# Design review: a minibinder against UPF0250 protein Thpro_021183

The site on UPF0250 protein Thpro_021183, from Pseudomonadota, posed a problem of mixed chemistry. Its strands displayed aromatic, methionine and leucine side chains among polar groups and a lysine, beside a loop rich in arginine and glycine. A binder had to cover the nonpolar surface while leaving the polar groups with either partners or access to water.

Target sequence: MSDREQDGAETSFEFPCRFPIKVFGPAVPEFRGRVLALIREHAATVDDDAVRENLSRGGRYLSLTVTIEATDRAQLDAIYRALTACELVTMAL

Starting binder, 92 residues: EEEEEEEEIIQVKELVEVIVKAIKADPKSPEELEDFLLFVLEDLKEEISDPELIKELFDKLYESVRANDKKPFNENDEIYKVWQKLREAFFQ

Folding the sequences together gives this model.
Amino acid sequence: MSDREQDGAETSFEFPCRFPIKVFGPAVPEFRGRVLALIREHAATVDDDAVRENLSRGGRYLSLTVTIEATDRAQLDAIYRALTACELVTMAL
Amino acid sequence: EEEEEEEEIIQVKELVEVIVKAIKADPKSPEELEDFLLFVLEDLKEEISDPELIKELFDKLYESVRANDKKPFNENDEIYKVWQKLREAFFQ
Repeated sequence: MSDREQDGAETSFEFPCRFPIKVFGPAVPEFRGRVLALIREHAATVDDDAVRENLSRGGRYLSLTVTIEATDRAQLDAIYRALTACELVTMAL
Repeated sequence: EEEEEEEEIIQVKELVEVIVKAIKADPKSPEELEDFLLFVLEDLKEEISDPELIKELFDKLYESVRANDKKPFNENDEIYKVWQKLREAFFQ
């Protein structure tokens, strides 16, 4: 990832942008709440209606798709760092 | 060989790397691997509507798993069987 905050050469703005965060983990009751808490530490406005949840056919895995309004790259980096450090998170895409 | 889709190719490579790492960190039986991969690919299909990108992801993921898993015949055969089932489920 590049840390270009200010440059006059390329005017590529992605702020604000809607960013779907996909998080996979075991199908346990605390998975949803734990993931949402981690994301909300960095993105204040995540409604429960903005969360899509899927269960694997075998019932072993859950996925959450949490769409946030991403404001900068540092925000996204902090979210993925927190998710990756969480033992309940198998992977975050 | 010159394509204008270099940034999309980088994204596919990153997705493959993350998925392979997750598989390596949590060893799965062939049945569990099939369930996990089917679930991940179906979920990503909702985000990636371009069927060519889905095929690219599938092919690169298969190649990456095979290249990184230089084990005796028995494990490669089981991984190959999983991929055959996934291919039938997704691509007719």

None of these binders was made or tested; their structures and binding outcomes alike were computed.

In the starting design, L15, V18, I19 and A22 of binder helix 1 covered the patch formed by target M91 and L93. Binder helix 2 laid F36, F39 and V40 across the strands around target F24 and Y61, while its D43 and the nearby binder E47 formed salt bridges with target K22. Each candidate was compared with the parent sequence, meaning the best design at that point.

## 1. V18T

Introducing V18T into helix 1 left predicted affinity about the same. Threonine rested against target M91 and L93 as valine had, probably because the two share a small, branched shape. The replacement was not kept here.

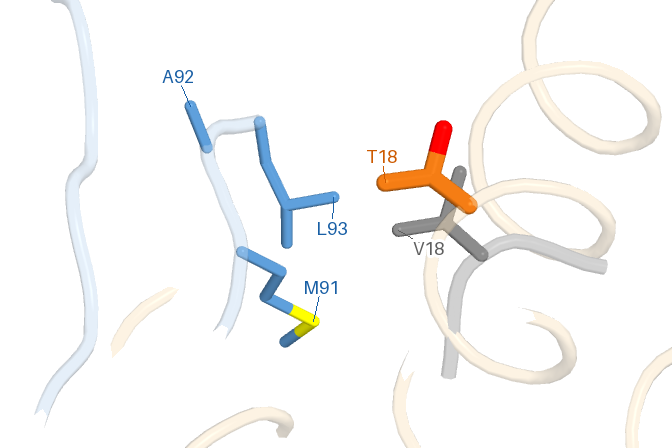
V18T beside target M91, A92 and L93, with the old side chain gray, the new one orange and target residues blue. Each close-up shows one of several predicted models, with close polar atoms joined by dashes; the text counts only contacts that most of the models share.

## 2. A89E

Per the model, binding after A89E in helix 4 moved neither up nor down. Neither alanine nor glutamate held a steady contact with the target. Binder D35 gained packing against target G58 without evident benefit, and the parent sequence stood.

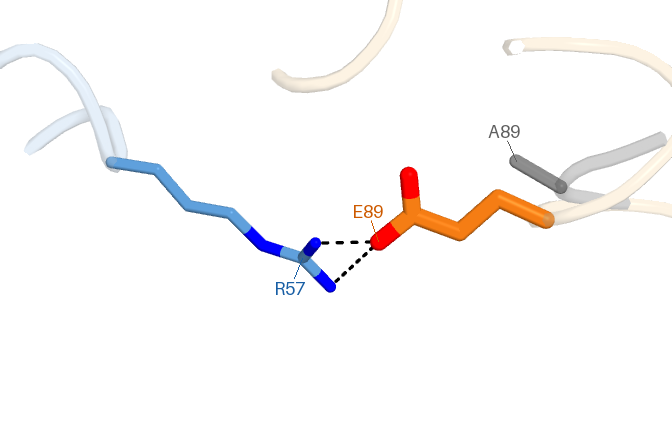
A89E shown with target R57.

## 3. F39L

For binding the target, F39L in helix 2 was predicted to be far superior to the parent sequence. Phenylalanine had sat among target F24, N54, L55, S56, Y61, L62 and S63, and leucine retained all but L55. Nearby, binder D35 gained packing against target G58 and a hydrogen bond to the backbone of target R60.

The smaller hydrophobic side chain may have let the helix settle more comfortably against the strands and adjoining loop. F39L was carried forward.

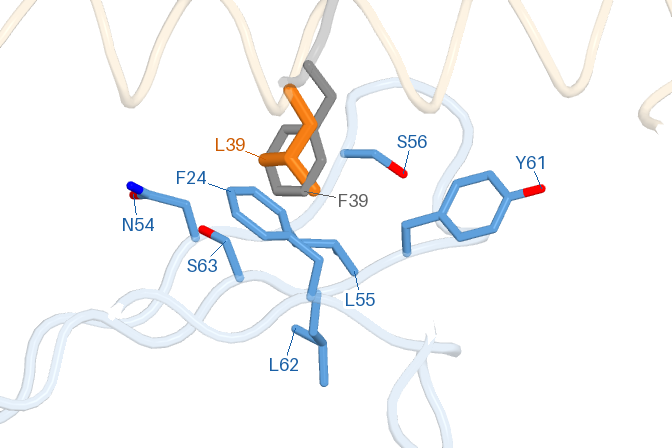
F39L among target F24, N54, L55, S56, Y61, L62 and S63.

## 4. I19H

I19H, applied to helix 1, yielded a looser predicted binder. Isoleucine had leaned on target M91, whereas histidine only grazed target A92, and the pose shifted. Binder V18 lost target M91 and L93, and binder A22 also lost M91.

New contacts from binder Q11, L15 and F36 to target F13, F19 and F24, respectively, did not compensate. A polar ring was probably a poor substitute for aliphatic packing against methionine, and I19 stayed.

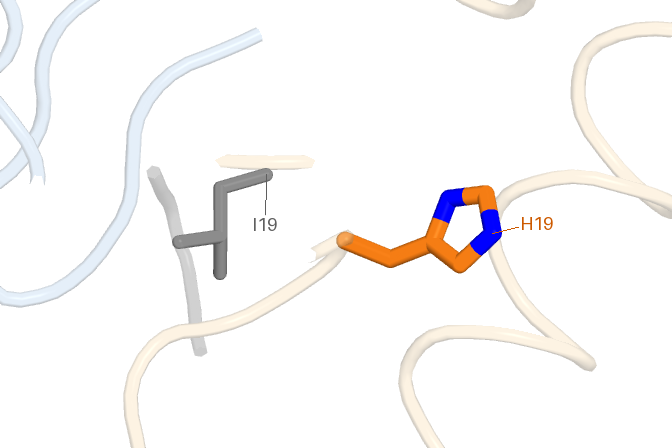
I19H, with the old binder laid onto the new pose and no target residue close enough to draw.

## 5. A89Y

With A89Y engineered into helix 4, the target was expected to find the binder an essentially unchanged partner. Alanine had only brushed target R57, while tyrosine lay against it and formed a hydrogen bond. Such a bond may gain little when it replaces favorable interactions with water. The candidate was set aside.

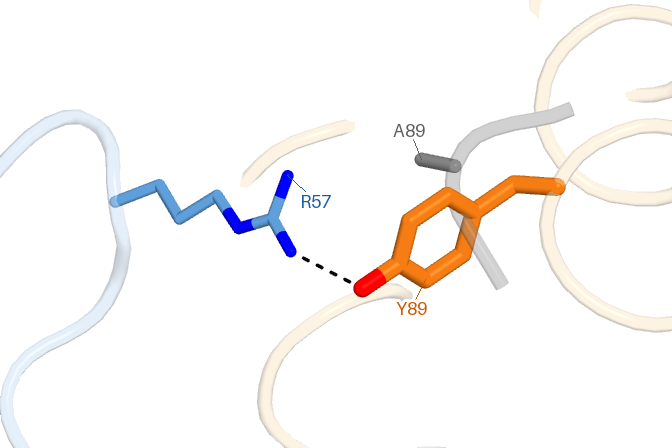
A89Y shown with target R57.

## 6. A22H

Put simply, A22H made the modelled binder stick less tightly. Alanine in helix 1 had touched target M91. Histidine kept that contact, pressed against target T90 and hydrogen-bonded to its backbone. These added contacts did not explain the decline, although crowding or the cost of burying a polar ring could have contributed. A22 was retained.

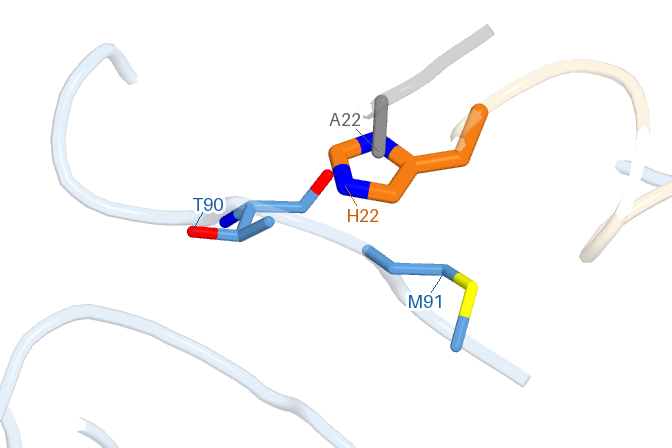
A22H beside target T90 and M91.

## 7. E31G, F36H and L39Q

Introducing E31G, F36H and L39Q into helix 2 sharply lowered predicted affinity, and the candidate could not be placed reliably on the target. In the parent sequence, E31 had formed a salt bridge with target R60, F36 had covered target Y61, T90 and M91, and L39 had nestled between target F24 and its neighbors.

Making both hydrophobic residues polar plausibly undermined the interface, while glycine removed a charge and may have destabilized the helix. The loss could not be assigned to any one replacement, and none was kept.

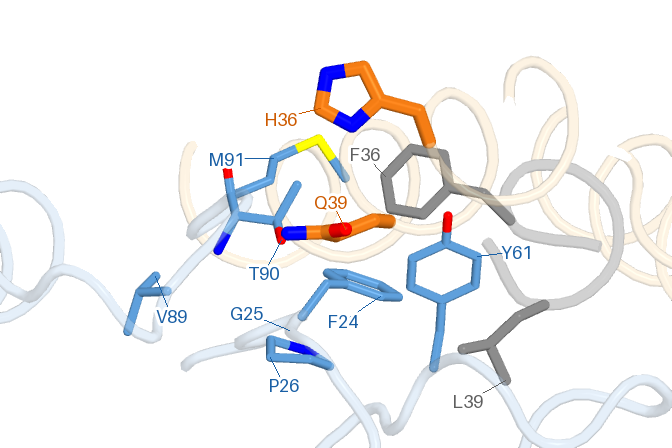
F36H and L39Q, with the variant laid onto the earlier design's pose, near target residues including F24, Y61, T90 and M91.

## 8. A22Y

Relative to the parent sequence, computed binding moved downward after A22Y. Tyrosine reached target T90 in addition to M91, much as histidine had. Since both rings added contact yet fared worse, the likeliest reading was that this part of helix 1 lay too near the target to accommodate bulk comfortably. Alanine again stayed.

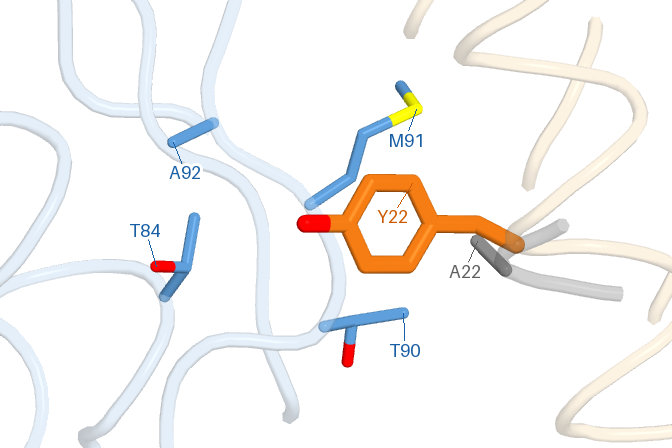
A22Y beside target T84, T90, M91 and A92.

## 9. P27I

In terms of predicted binding, P27I made the candidate superior to the parent sequence. Proline, in the loop between helices 1 and 2, had made no lasting target contact. Isoleucine lay against target Y61, which binder K28 ceased to touch, and binder A22 and D26 both gained contact with target T90.

A branched hydrocarbon probably suited the tyrosine ring better than lysine had, and removing proline may also have let the loop adjust. P27I joined F39L in the parent sequence.

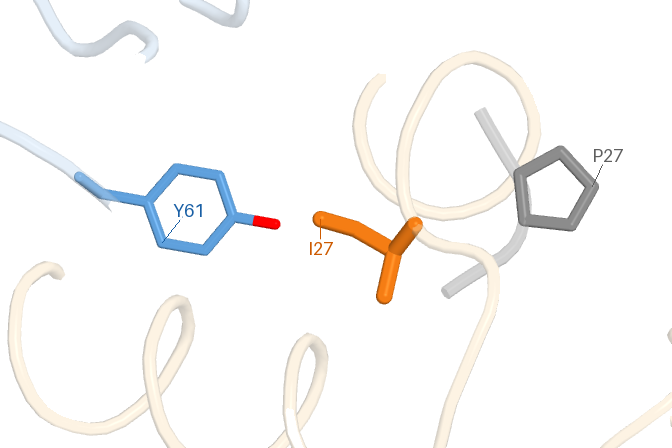
P27I shown with target Y61.

## 10. E88K

Applied to helix 4, E88K yielded a binder predicted to be equivalent to the parent sequence. Neither side chain engaged the target steadily, which may be why reversing the charge mattered little. A salt bridge between binder E46 and target R52 disappeared without apparent cost. The replacement was not adopted.

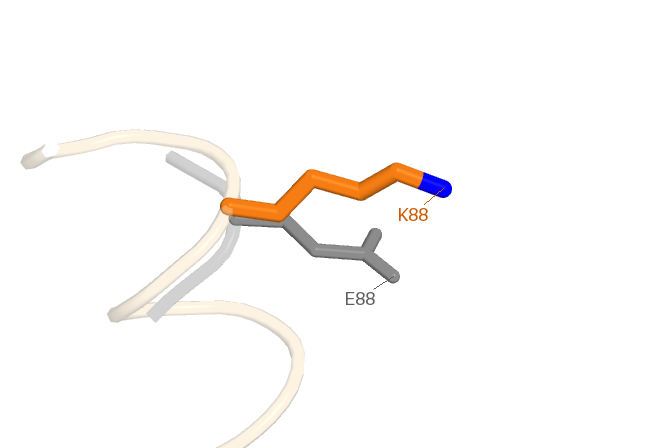
E88K, with no target residue close enough to draw.

## 11. V18T, D43V and E47P

With V18T, D43V and E47P engineered in together, the target was predicted to find the binder a tighter partner. Binder T18 preserved valine's contacts with target M91 and L93. In helix 2, V43 still lay against target K22 and F24 but gave up aspartate's hydrogen bonds to target N54 and S63. In the following loop, P47 still touched target K22, but glutamate's salt bridge to it and contact with target P20 were lost.

Nonpolar packing against the phenylalanine ring and lysine's hydrocarbon stem may have been worth more than polar bonds that required stripping water from carboxylates. V18T had been neutral in the starting design, which pointed toward the other replacements, but neither was examined alone. All three were carried forward.

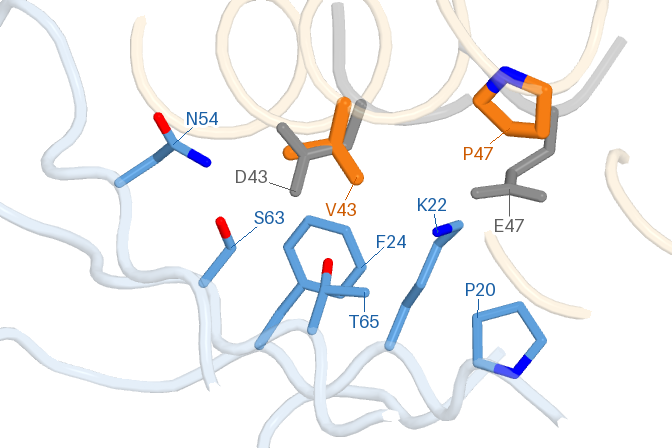
D43V and E47P with target P20, K22, F24, N54, S63 and T65.

## 12. D26H, E32A and Q92N

In short, D26H, E32A and Q92N left the modelled binder sticking about as before. At the end of helix 1, histidine touched target T90 as aspartate had. In helix 2, alanine rested on target Y61, where glutamate had only skimmed target R60 and Y61. The binder's terminal residue 92 had no steady contact in either form. The parent sequence stood.

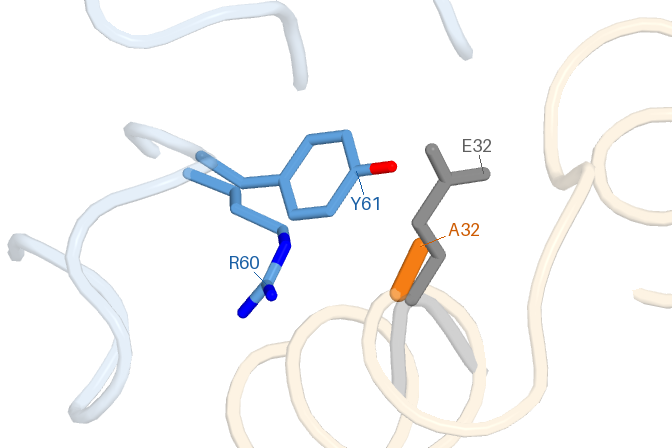
E32A beside target R60 and Y61.

## 13. Q11I, D50S and E88K

Introducing Q11I in helix 1, D50S in a loop and E88K in helix 4 kept predicted affinity about level. None of these positions held a stable target contact before or after, consistent with their lying outside the working interface. None of the replacements was retained.

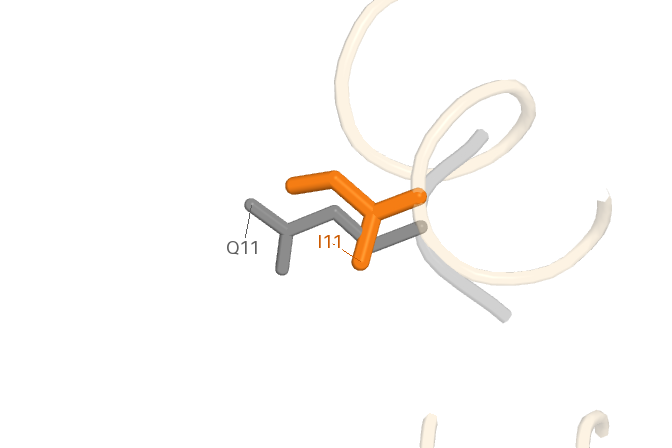
Q11I, with no target residue near enough to be shown.

## 14. E32A

According to the model, E32A alone moved binding neither up nor down. Glutamate's glancing contacts with target R60 and Y61 again gave way to alanine packing against Y61. The negative charge apparently contributed little despite the nearby arginine, or the new packing offset its loss. E32 remained.

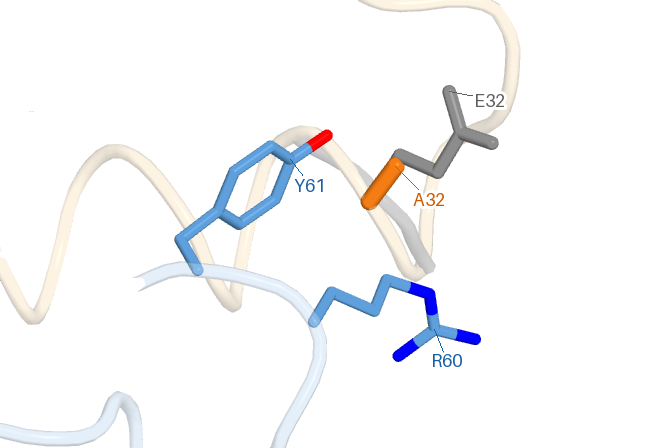
E32A shown with target R60 and Y61.

## 15. T18F

For binding the target, T18F in helix 1 was predicted to be far inferior to the parent sequence. Threonine had contacted target M91 and L93, but phenylalanine kept only M91, and the binder shifted. Binder A22, I27 and D35 lost their packing against target T90, Y61 and R60, respectively.

A salt bridge from binder E32 to target R60 and contact between binder F36 and target F24 did not make up the difference. The ring was probably too large for a space that accepted valine or threonine, and so displaced distant parts of the interface. T18 stayed.

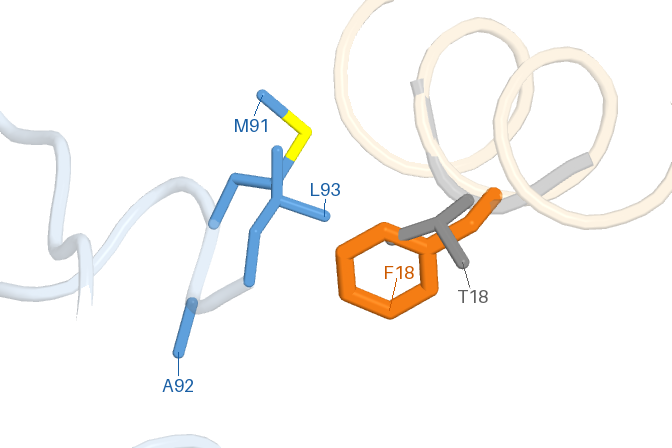
T18F beside target M91, A92 and L93.

## 16. D26H

D26H, applied alone, yielded a binder computed to match the parent sequence. Both residues touched target T90 from the end of helix 1, suggesting that this contact depended little on charge or exact shape. The replacement was not kept.

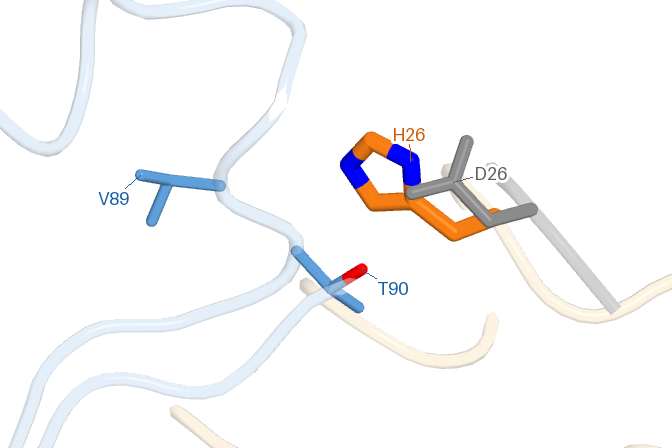
D26H beside target V89 and T90.

## 17. W83F

With W83F built into helix 4, the target was expected to find the binder much the same partner. Neither aromatic residue made steady contact with it, and any change within the binder apparently had little effect on the interface. W83 remained.

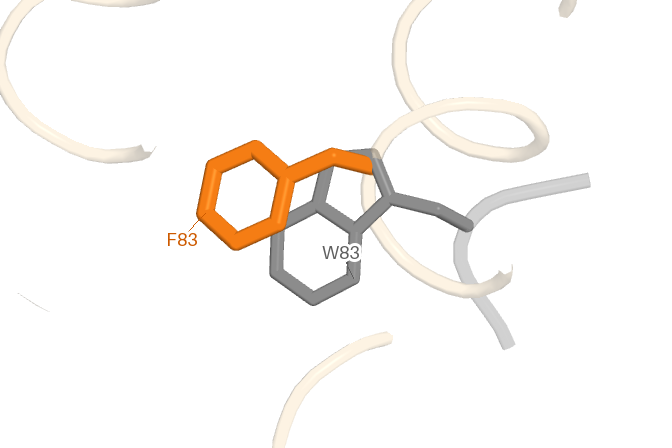
W83F, with no target residue close enough to draw.

## 18. L15I

Put simply, L15I left the binder's predicted hold on the target about as it was. Both isomers reached target L93 from helix 1, so this hydrophobic contact seemed tolerant of different branching. The parent sequence kept leucine.

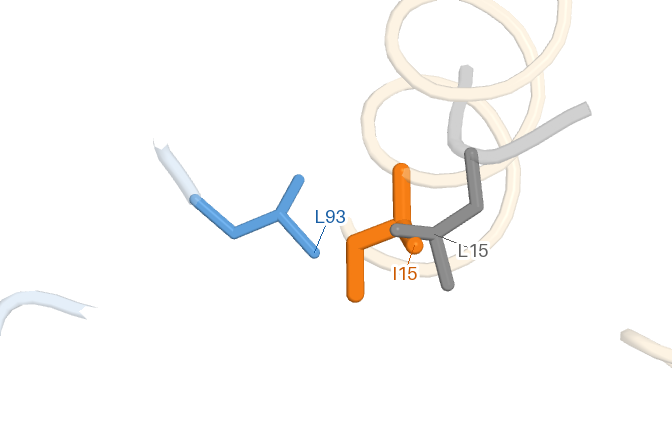
L15I shown with target L93.

## 19. S29T

Introducing S29T into the loop before helix 2 preserved predicted affinity. Neither small hydroxyl side chain engaged the target consistently, so the added methyl group presumably had nothing to contribute there. The replacement was not adopted.

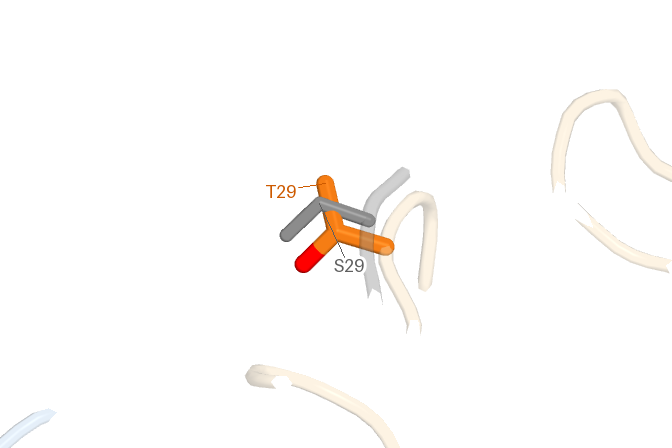
S29T, with no target residue near enough to be shown.

## The resulting design

The best design was candidate 11, carrying V18T, P27I, F39L, D43V and E47P. It was predicted to bind far better than the starting design, and its interface was modelled with confidence.

Final sequence: EEEEEEEEIIQVKELVETIVKAIKADIKSPEELEDFLLLVLEVLKEPISDPELIKELFDKLYESVRANDKKPFNENDEIYKVWQKLREAFFQ

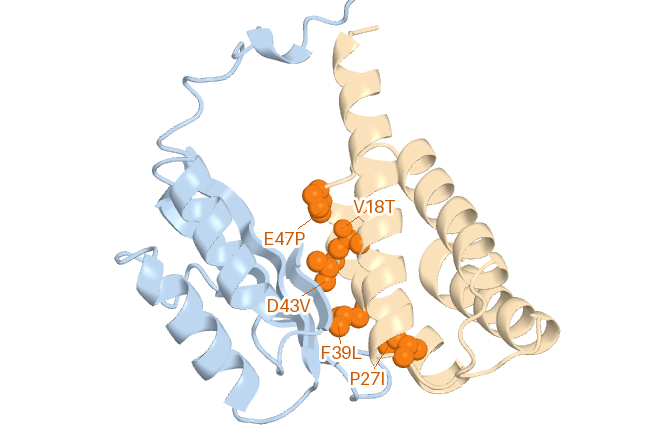
The whole final complex, with the target pale blue, the binder pale orange and side chains that differ from the start as orange spheres.

## What the target wanted from a binder

The predictions favored a compact hydrophobic face on binder helix 2. F36, L39, V40 and V43 together covered the surface around target F24, Y61 and M91, with leucine strongly preferred to phenylalanine at position 39. Binder I27 extended that coverage at target Y61. Near target K22, binder V43 and P47 were favored over the acidic originals, though only as a set with T18.

Polar contacts gathered at the target loop. There binder D35 hydrogen-bonded to target S56 and the backbone of R57, G58 and R60, and formed a salt bridge with R60, while binder L38 lay against target R57. Neither binder position was varied, so their importance remained an inference.

Around target M91 and L93, the predictions favored small side chains at binder positions 18 (valine or threonine) and 22 (alanine), with aliphatic ones at 15 and 19. Binder L44 completed that patch. Replacements away from the interface brought no predicted gain, and extra hydrogen bonds did not reliably help. The changes to avoid, on these predictions, were bulky rings at binder positions 18 and 22, histidine at 19, and the combination of glycine at 31 with polar residues at 36 and 39.